# Designing a minibinder for an AIDA repeat-containing protein

An exposed β-strand poses a double chemical problem: its backbone offers hydrogen bonds that need well-aligned partners, while its side chains mix oily and charged groups that need different company. Our target, an AIDA repeat-containing protein from Escherichia coli, presents such a site to a 76-residue minibinder.

Target sequence: MLLENGGALLVRNGHQATNTTINSGGRQRVFSGGSATSTIINSSGEQEVSSGGSVTDTIINSGGRQRVSSGGSAIKTTIADGGRLQVDAGGSASQV

Starting binder: MGEGDWAMIIEQKKDKLIIKFIYGEDGNEYEIELPLSIKPSEFVKKYSKDMEKFLKKKFPEEVAKEILELFLSIFQ

Predicted complex (target, then binder):
Amino acid sequence: MLLENGGALLVRNGHQATNTTINSGGRQRVFSGGSATSTIINSSGEQEVSSGGSVTDTIINSGGRQRVSSGGSAIKTTIADGGRLQVDAGGSASQV
Amino acid sequence: MGEGDWAMIIEQKKDKLIIKFIYGEDGNEYEIELPLSIKPSEFVKKYSKDMEKFLKKKFPEEVAKEILELFLSIFQ
Repeated sequence: MLLENGGALLVRNGHQATNTTINSGGRQRVFSGGSATSTIINSSGEQEVSSGGSVTDTIINSGGRQRVSSGGSAIKTTIADGGRLQVDAGGSASQV
Repeated sequence: MGEGDWAMIIEQKKDKLIIKFIYGEDGNEYEIELPLSIKPSEFVKKYSKDMEKFLKKKFPEEVAKEILELFLSIFQ
């Protein structure tokens, strides 16, 4: 699935997103029992994980951003050159 | 929570990781650089006590412990 140009995907209520690519202007938000696996975040793409959401195997390429807010969980995030990960208080992250 | 709590921002820039620690709504920031020539997990193991002392100087003690725990978990 491709997210770009202001496209946003809300992943919650036990729903799962797999193999998402987030390009410029795209956003993926994972919360409330949602999950995402194998997300690729490219320049100006964003993934946000909060309150009961979980993500696994995210790749943050140059200019991409992952944010893990309170109650969110991220496992196996890879930060490539120019990638950015932000973890707020109450967020949980572990990385390979 | 952006309610005046803290955040840790990790960016990779070529041969180093830049780690910023933000506390409060006014953008109180502290930044450290870790060379990628050293495994982040080895760096953390080696300097965890010194990192704890540094964080306690810059942040309230309870906040410093939370940040340290996240830092250790991230780079396990």

Nothing here comes from experimental measurement; both structures and binding effects are computational predictions.

At the start, the binder's first strand, from W6 to Q12, pairs with the target's backbone between G82 and A89. The binder's second helix lies against target V87 and A93. Each step modifies the baseline, meaning the best design so far. Substitutions are always in the binder.

## Step 1

Does W6->V + Q76->L make the binder hold the target better? No, predicted binding is worse.

Valine keeps the first strand's backbone hydrogen bond to target A89 but loses tryptophan's side-chain contact there. At the binder's tail, L76 gives up a faint touch on target S94 and Q95. Binder I74 gains contact with target V87, while binder S73 loses its hydrogen bond to target A93. The smaller side chain at 6 may be the cost, though it is not tested alone.

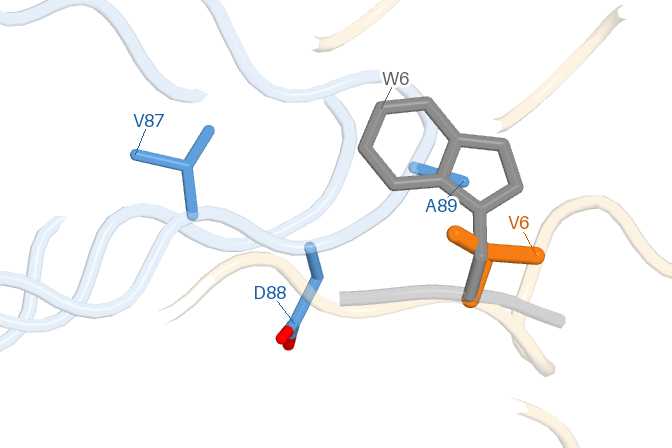
W6->V beside target V87, D88 and A89, with the old side chain gray, the new one orange and target residues blue. The close-ups each come from a single predicted structure, whose polar contacts are dashed; the discussion ignores those that don't recur across predictions.

## Step 2

With I74->V, would you expect a stronger or weaker binder? Neither; the prediction is comparable to before.

This second-helix residue still rests on target A93, and now also touches V96 and forms backbone hydrogen bonds with Q95 and V96. The added contacts bring no evident gain, so the baseline stays.

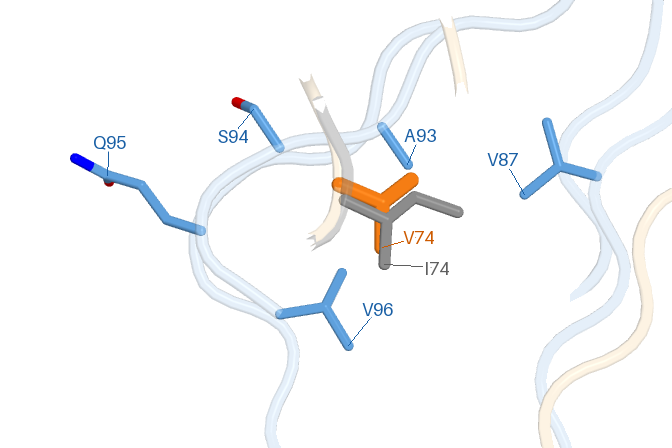
I74->V near target V87, A93, Q95 and V96.

## Step 3

Would you keep or drop I10->K + E11->F + K14->R + Q76->D? Drop it; predicted binding suffers badly.

The variant has no reliable placement on the target. In the baseline, binder I10 nestles against target I79 and L85, E11 forms a salt bridge with target R84, and K14 hydrogen-bonds through backbone to target D81. Putting a charge among oily groups and removing an ion pair are both plausible causes.

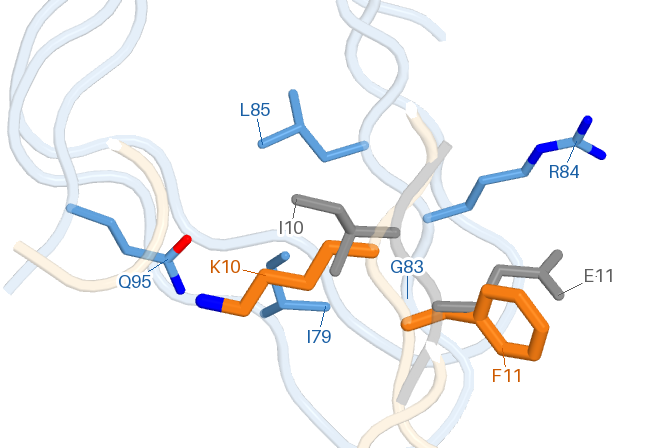
I10->K + E11->F laid onto the earlier design's pose, near target I79, R84 and L85.

## Step 4

Would Q12->R make binding worse or better? Better, the model predicts, and this becomes the baseline.

At the end of the first strand, arginine preserves glutamine's contacts with target A80 and D81 and its backbone bonds to G82 and G83. It also reaches target I79, lying against it and hydrogen-bonding to its backbone. A long stem with a hydrogen-donating tip seems to suit this loop. Elsewhere, binder F75 gains contact with target V96, and binder S73 loses its bond to target A93.

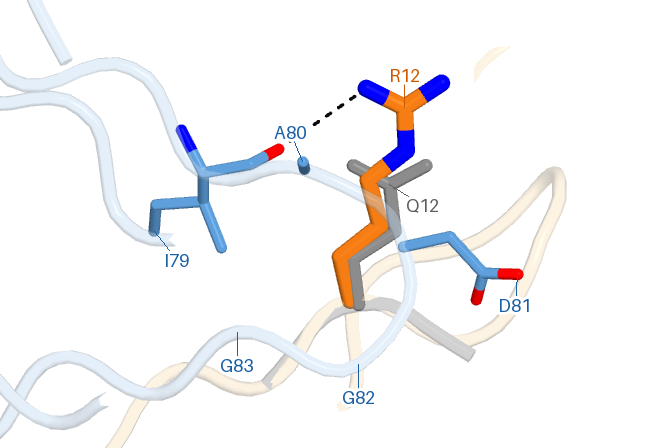
Q12->R beside target I79, A80, D81, G82 and G83.

## Step 5

After A7->M + E11->W + R12->W + F75->Y, does the binder attach better? No, it is expected to attach far less well.

No dependable bound arrangement emerges. Binder A7 and F75 had touched target Q86 and V96, respectively, but the likelier trouble lies at 11 and 12. Tryptophans there can neither form the salt bridge to target R84 nor easily copy arginine's reach to I79.

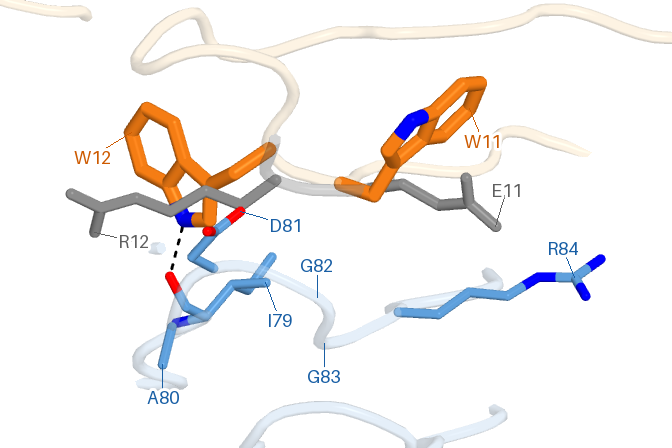
R12->W + E11->W near target I79, D81 and R84.

## Step 6

Does A7->K + S73->K improve binding? Yes, predicted binding goes up, and both substitutions are carried forward.

On the first strand, lysine touches target Q86 as alanine did. On the second helix, K73 replaces a glancing approach to target A93 and S94 with a hydrogen bond to S92. Lysine's length may help, but this step cannot divide the credit.

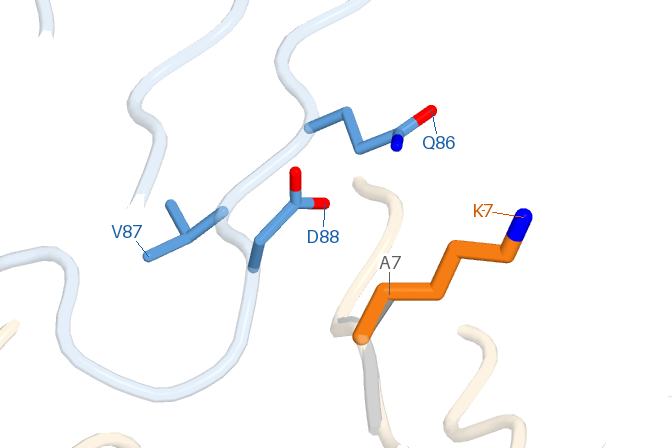
A7->K beside target Q86, V87 and D88.

## Step 7

Would you call the R12->I variant stronger or weaker? Much weaker, by the prediction.

Isoleucine still touches target I79, A80 and D81 and keeps the backbone bond to G82. However, the hydrogen bonds to I79 and G83 vanish, as does binder F75's contact with target V96. Since this substitution comes alone, it suggests that oily contact cannot replace a long, polar side chain here.

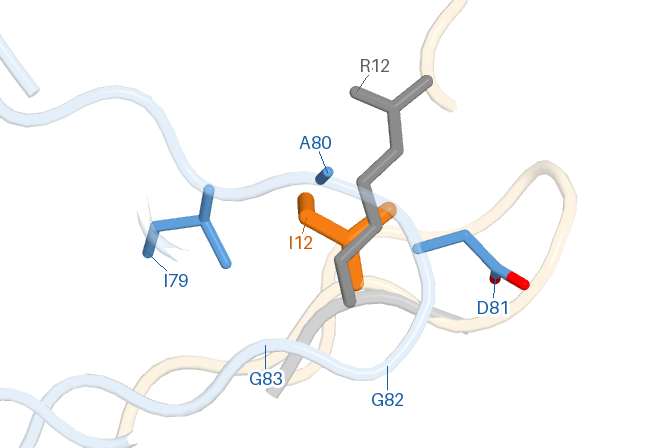
R12->I beside target I79, A80, D81, G82 and G83.

## Step 8

Is G4->M + K7->L worth keeping? It hardly matters; predicted binding doesn't shift, and the baseline stays.

Binder position 4, in a loop, only grazes target A89 with either residue. L7 meets target Q86 as lysine did, suggesting that a charge at 7 is dispensable.

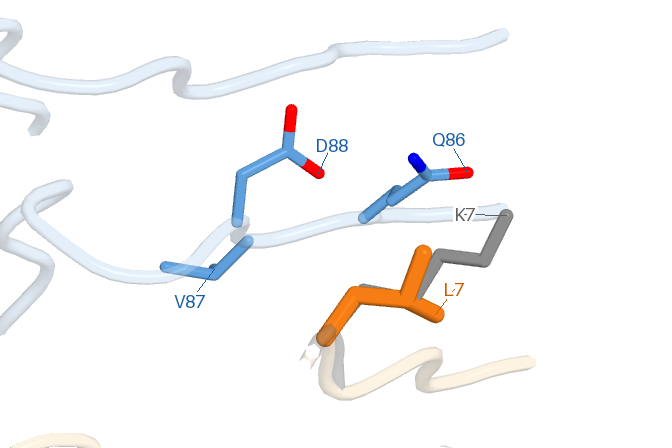
K7->L beside target Q86, V87 and D88.

## Step 9

Suppose we make W6->I + K7->Q + M8->F + R12->V: is binding worse or better? Far worse in the model.

Valine at 12, like isoleucine, loses the hydrogen bonds to target I79 and G83. I6 loses side-chain contact with target A89, Q7 hydrogen-bonds to Q86, and F8 keeps the backbone bond to V87. Binder I10, L70 and K73 also let go of target L85, V87 and S92, respectively, although binder I74 gains V87. Given step 7, losing arginine may explain much of the decline.

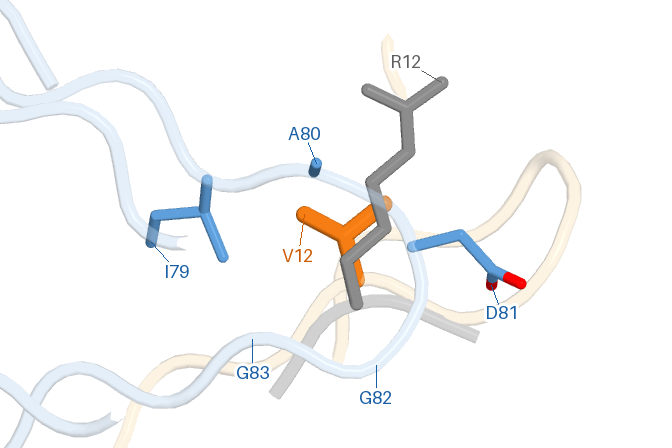
R12->V beside target I79, A80, D81, G82 and G83.

## Step 10

Can you say whether M8->H + I9->K helps the binder attach? It does not; predicted attachment is far poorer.

The model cannot settle on a bound position. Both residues sit mid-strand, where binder M8 paired with target V87's backbone and I9 lay against target R84 and Q86. Lysine may be repelled by R84, and histidine may fit poorly where methionine sat.

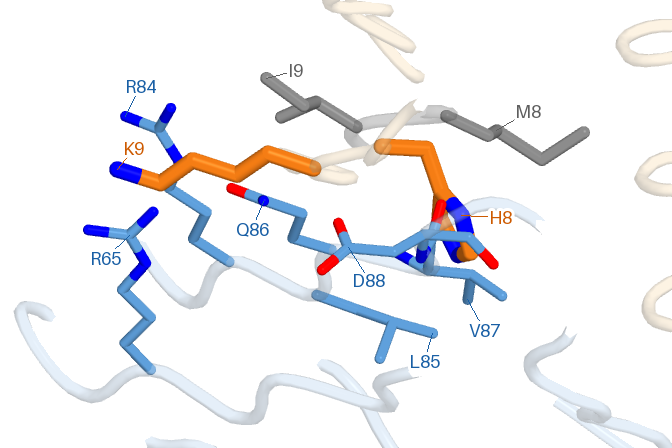
I9->K + M8->H laid onto the earlier design's pose, near target R65, R84, Q86 and V87.

## Step 11

Does W6->F + K7->M + I67->A + K73->G strengthen binding? No, the computed binding is worse.

F6 and M7 preserve contacts with target A89 and Q86, while G73 loses the bond to S92. Binder M8 gains contact with target V87, and binder E66 with target A89 and G90, without rescuing the result. Position 67 has no lasting target contact, but shrinking it and introducing flexible glycine might loosen the second helix.

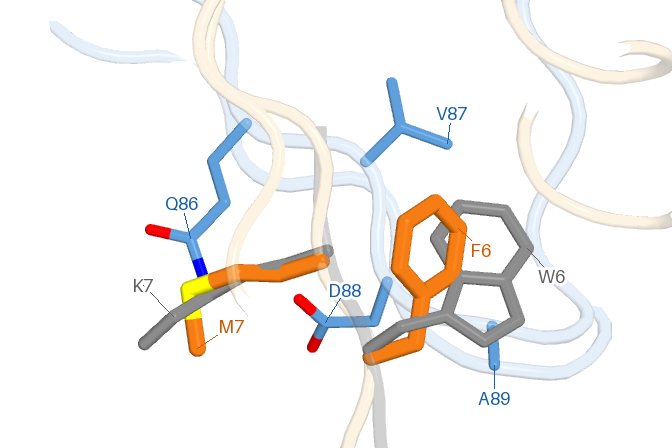
W6->F + K7->M beside target Q86, V87, D88 and A89.

## Step 12

Would E11->Y + K13->Y + K14->E + I74->D give a stronger or weaker binder? A far weaker one is predicted.

The complex cannot be modelled with confidence. In the baseline, binder I74 lies against target A93 and V96, an unwelcoming setting for aspartate. Y11 cannot form the salt bridge to target R84, and E14 may bring a like charge near target D81, which binder K13 only brushed. Any of these could contribute.

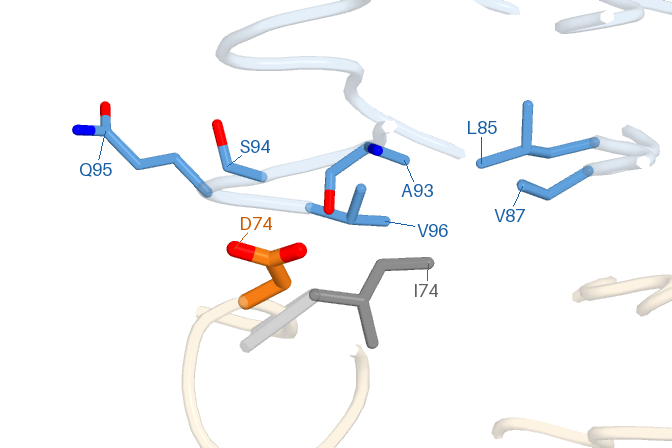
I74->D near target L85, V87, A93 and V96.

## Step 13

Would you keep K7->A + I10->V? Either choice would do; predicted binding holds steady, so the baseline is unchanged.

A7 still touches target Q86, again suggesting a tolerant position. V10 loses side-chain contact with target L85 but keeps the backbone bond to it and stays against I79. A slightly smaller hydrophobic residue appears sufficient.

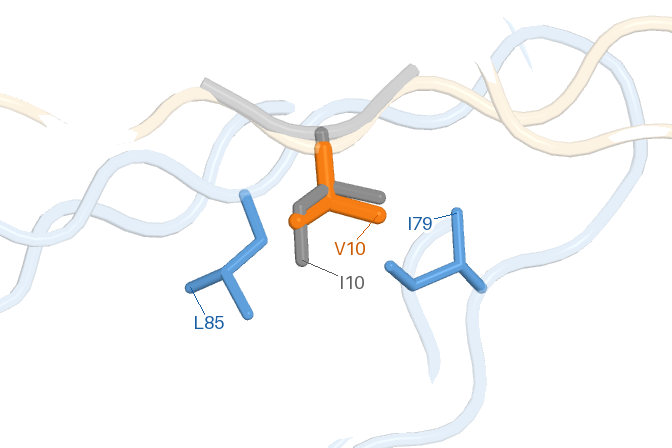
I10->V beside target I79 and L85.

## Step 14

Might K7->L + E11->K + K73->L + F75->M make binding worse or better? Much worse, according to the prediction.

K11 still touches target R84, but like charges replace the salt bridge. L73 trades the bond to target S92 for contacts with S94 and Q95, while binder I74 loses its backbone bond to Q95. M75 leaves target V96. L7 now only skims target Q86, but it was tolerated in step 8, so suspicion falls on the other substitutions.

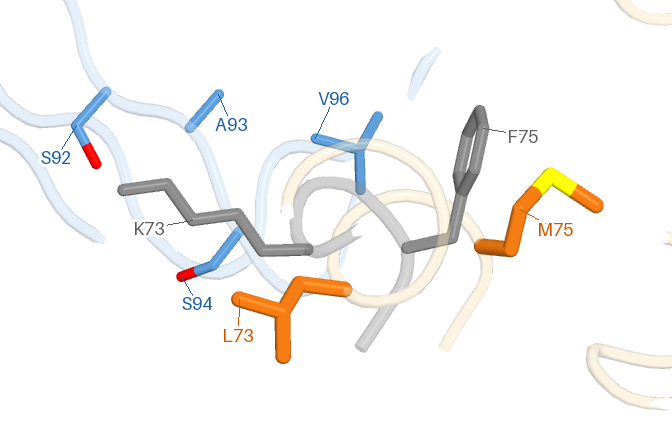
K73->L + F75->M near target S92, A93, S94 and V96.

## Step 15

After M8->I + Y30->V + M51->I + E62->K, does the binder attach better than before? Yes, in the model it does, and all four substitutions join the baseline.

I8 keeps the backbone bond to target V87. Positions 30, 51 and 62, in the third strand, first helix and second helix, have no persistent target contact before or after. Binder K73 even loses its bond to target S92. The contacts do not explain the gain, though β-branched isoleucine and valine may steady the binder's strands.

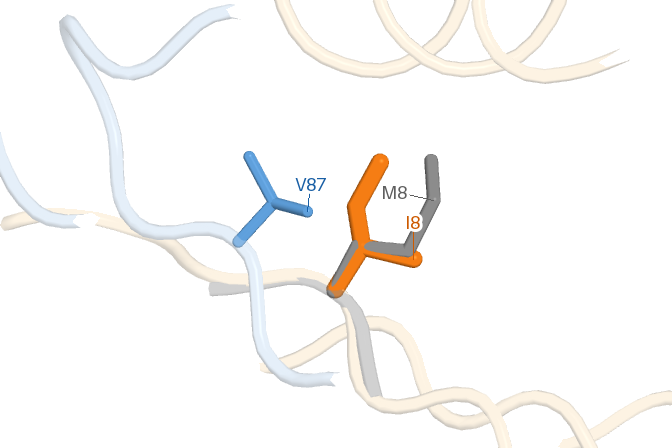
M8->I beside target V87.

## Step 16

Does S48->E + Q76->N help binding? No, predicted binding stays about the same, and neither is adopted.

Position 48, on the first helix, makes no regular contact with the target. At the tail, glutamine grazed target Q95, and asparagine does little more, grazing S94 as well.

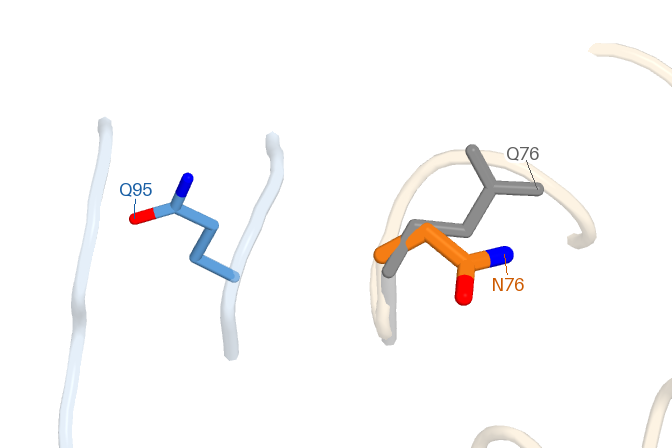
Q76->N near target Q95.

## Step 17

With L34->I, is the binder stronger or weaker? Neither; it is predicted to be comparable, and the baseline stands.

This third-strand position does not engage the target with either residue, and the two are oily side chains of similar size.

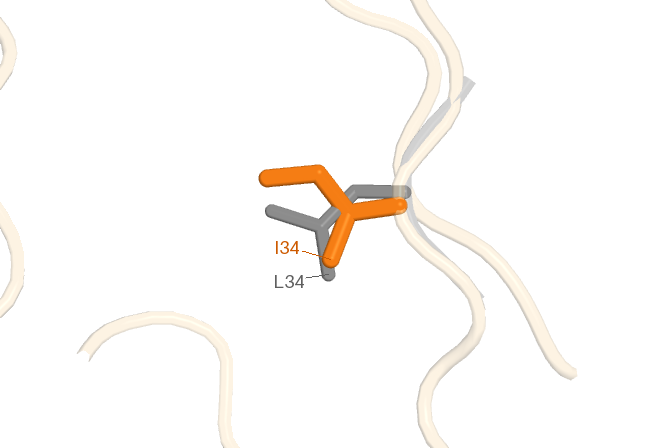
L34->I, with no target residue close enough to be drawn.

## Step 18

Would you keep or drop I10->R? Drop it; expected binding falls sharply.

This substitution alone leaves no credible bound arrangement. Isoleucine sat against target I79 and L85, where burying arginine's charge is probably costly. That reading fits both the tolerated valine in step 13 and the lysine variant's decline in step 3.

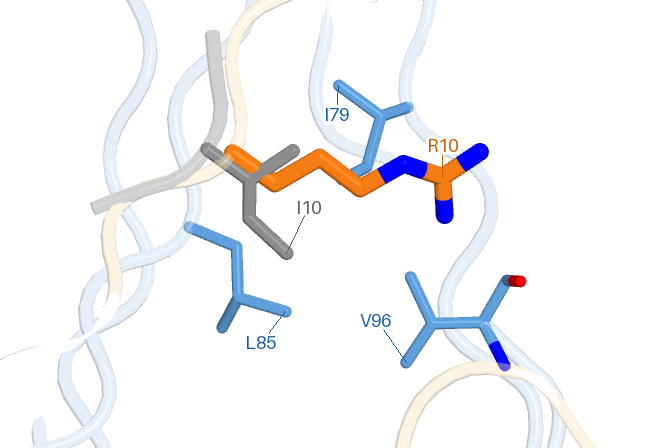
I10->R near target I79, L85 and V96.

## Step 19

Would I19->V + Q76->N make binding worse or better? Neither, the model predicts, so the baseline stays.

Position 19, in the second strand, has no sustained target contact either way. N76 now forms a backbone hydrogen bond with target Q95, but as in step 2, an extra bond at this end brings no evident benefit.

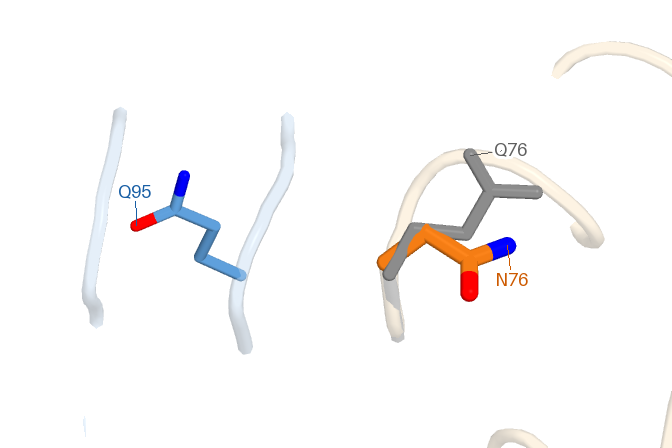
Q76->N beside target Q95.

## What this target wants

The best design comes from step 15 and carries A7->K + M8->I + Q12->R + Y30->V + M51->I + E62->K + S73->K. It is predicted to bind far better than the start, with a confidently modelled interface.

Final binder: MGEGDWKIIIERKKDKLIIKFIYGEDGNEVEIELPLSIKPSEFVKKYSKDIEKFLKKKFPEKVAKEILELFLKIFQ

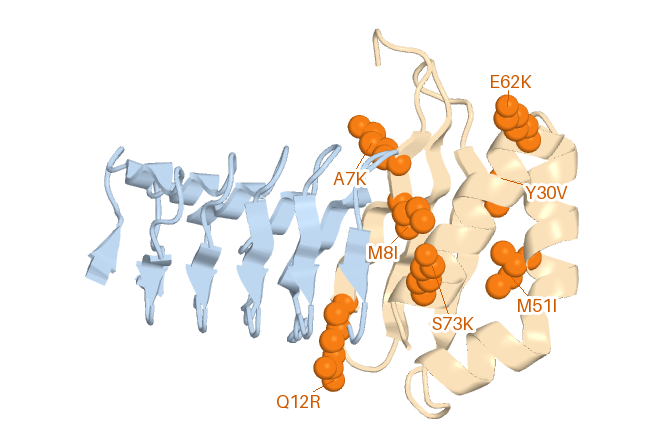
The whole final complex, with the target pale blue, the binder pale orange and side chains that differ from the start shown as orange spheres.

The predictions favor a binder strand that pairs with the target's backbone from G82 to A89. The clearest preferences are a hydrophobic residue at binder position 10, facing target I79 and L85, and arginine at 12, reaching the target's I79–D81 loop. Avoid positive charge at 10 and short oily side chains at 12.

Evidence from combined substitutions is less certain. It favors an aromatic residue at binder position 6 against target A89, isoleucine at 8 and 9, and hydrophobic L70, I74 and F75 covering target V87, A93 and V96. Every variant replacing binder E11 fares much worse in the model, so glutamate is the cautious choice, although its salt bridge to target R84 is not a steady feature of the final complex. Position 7 appears flexible, and lysine at 73 is worth retaining without being proven essential. The predictions also caution against lysine at 9, glycine at 73 and aspartate at 74.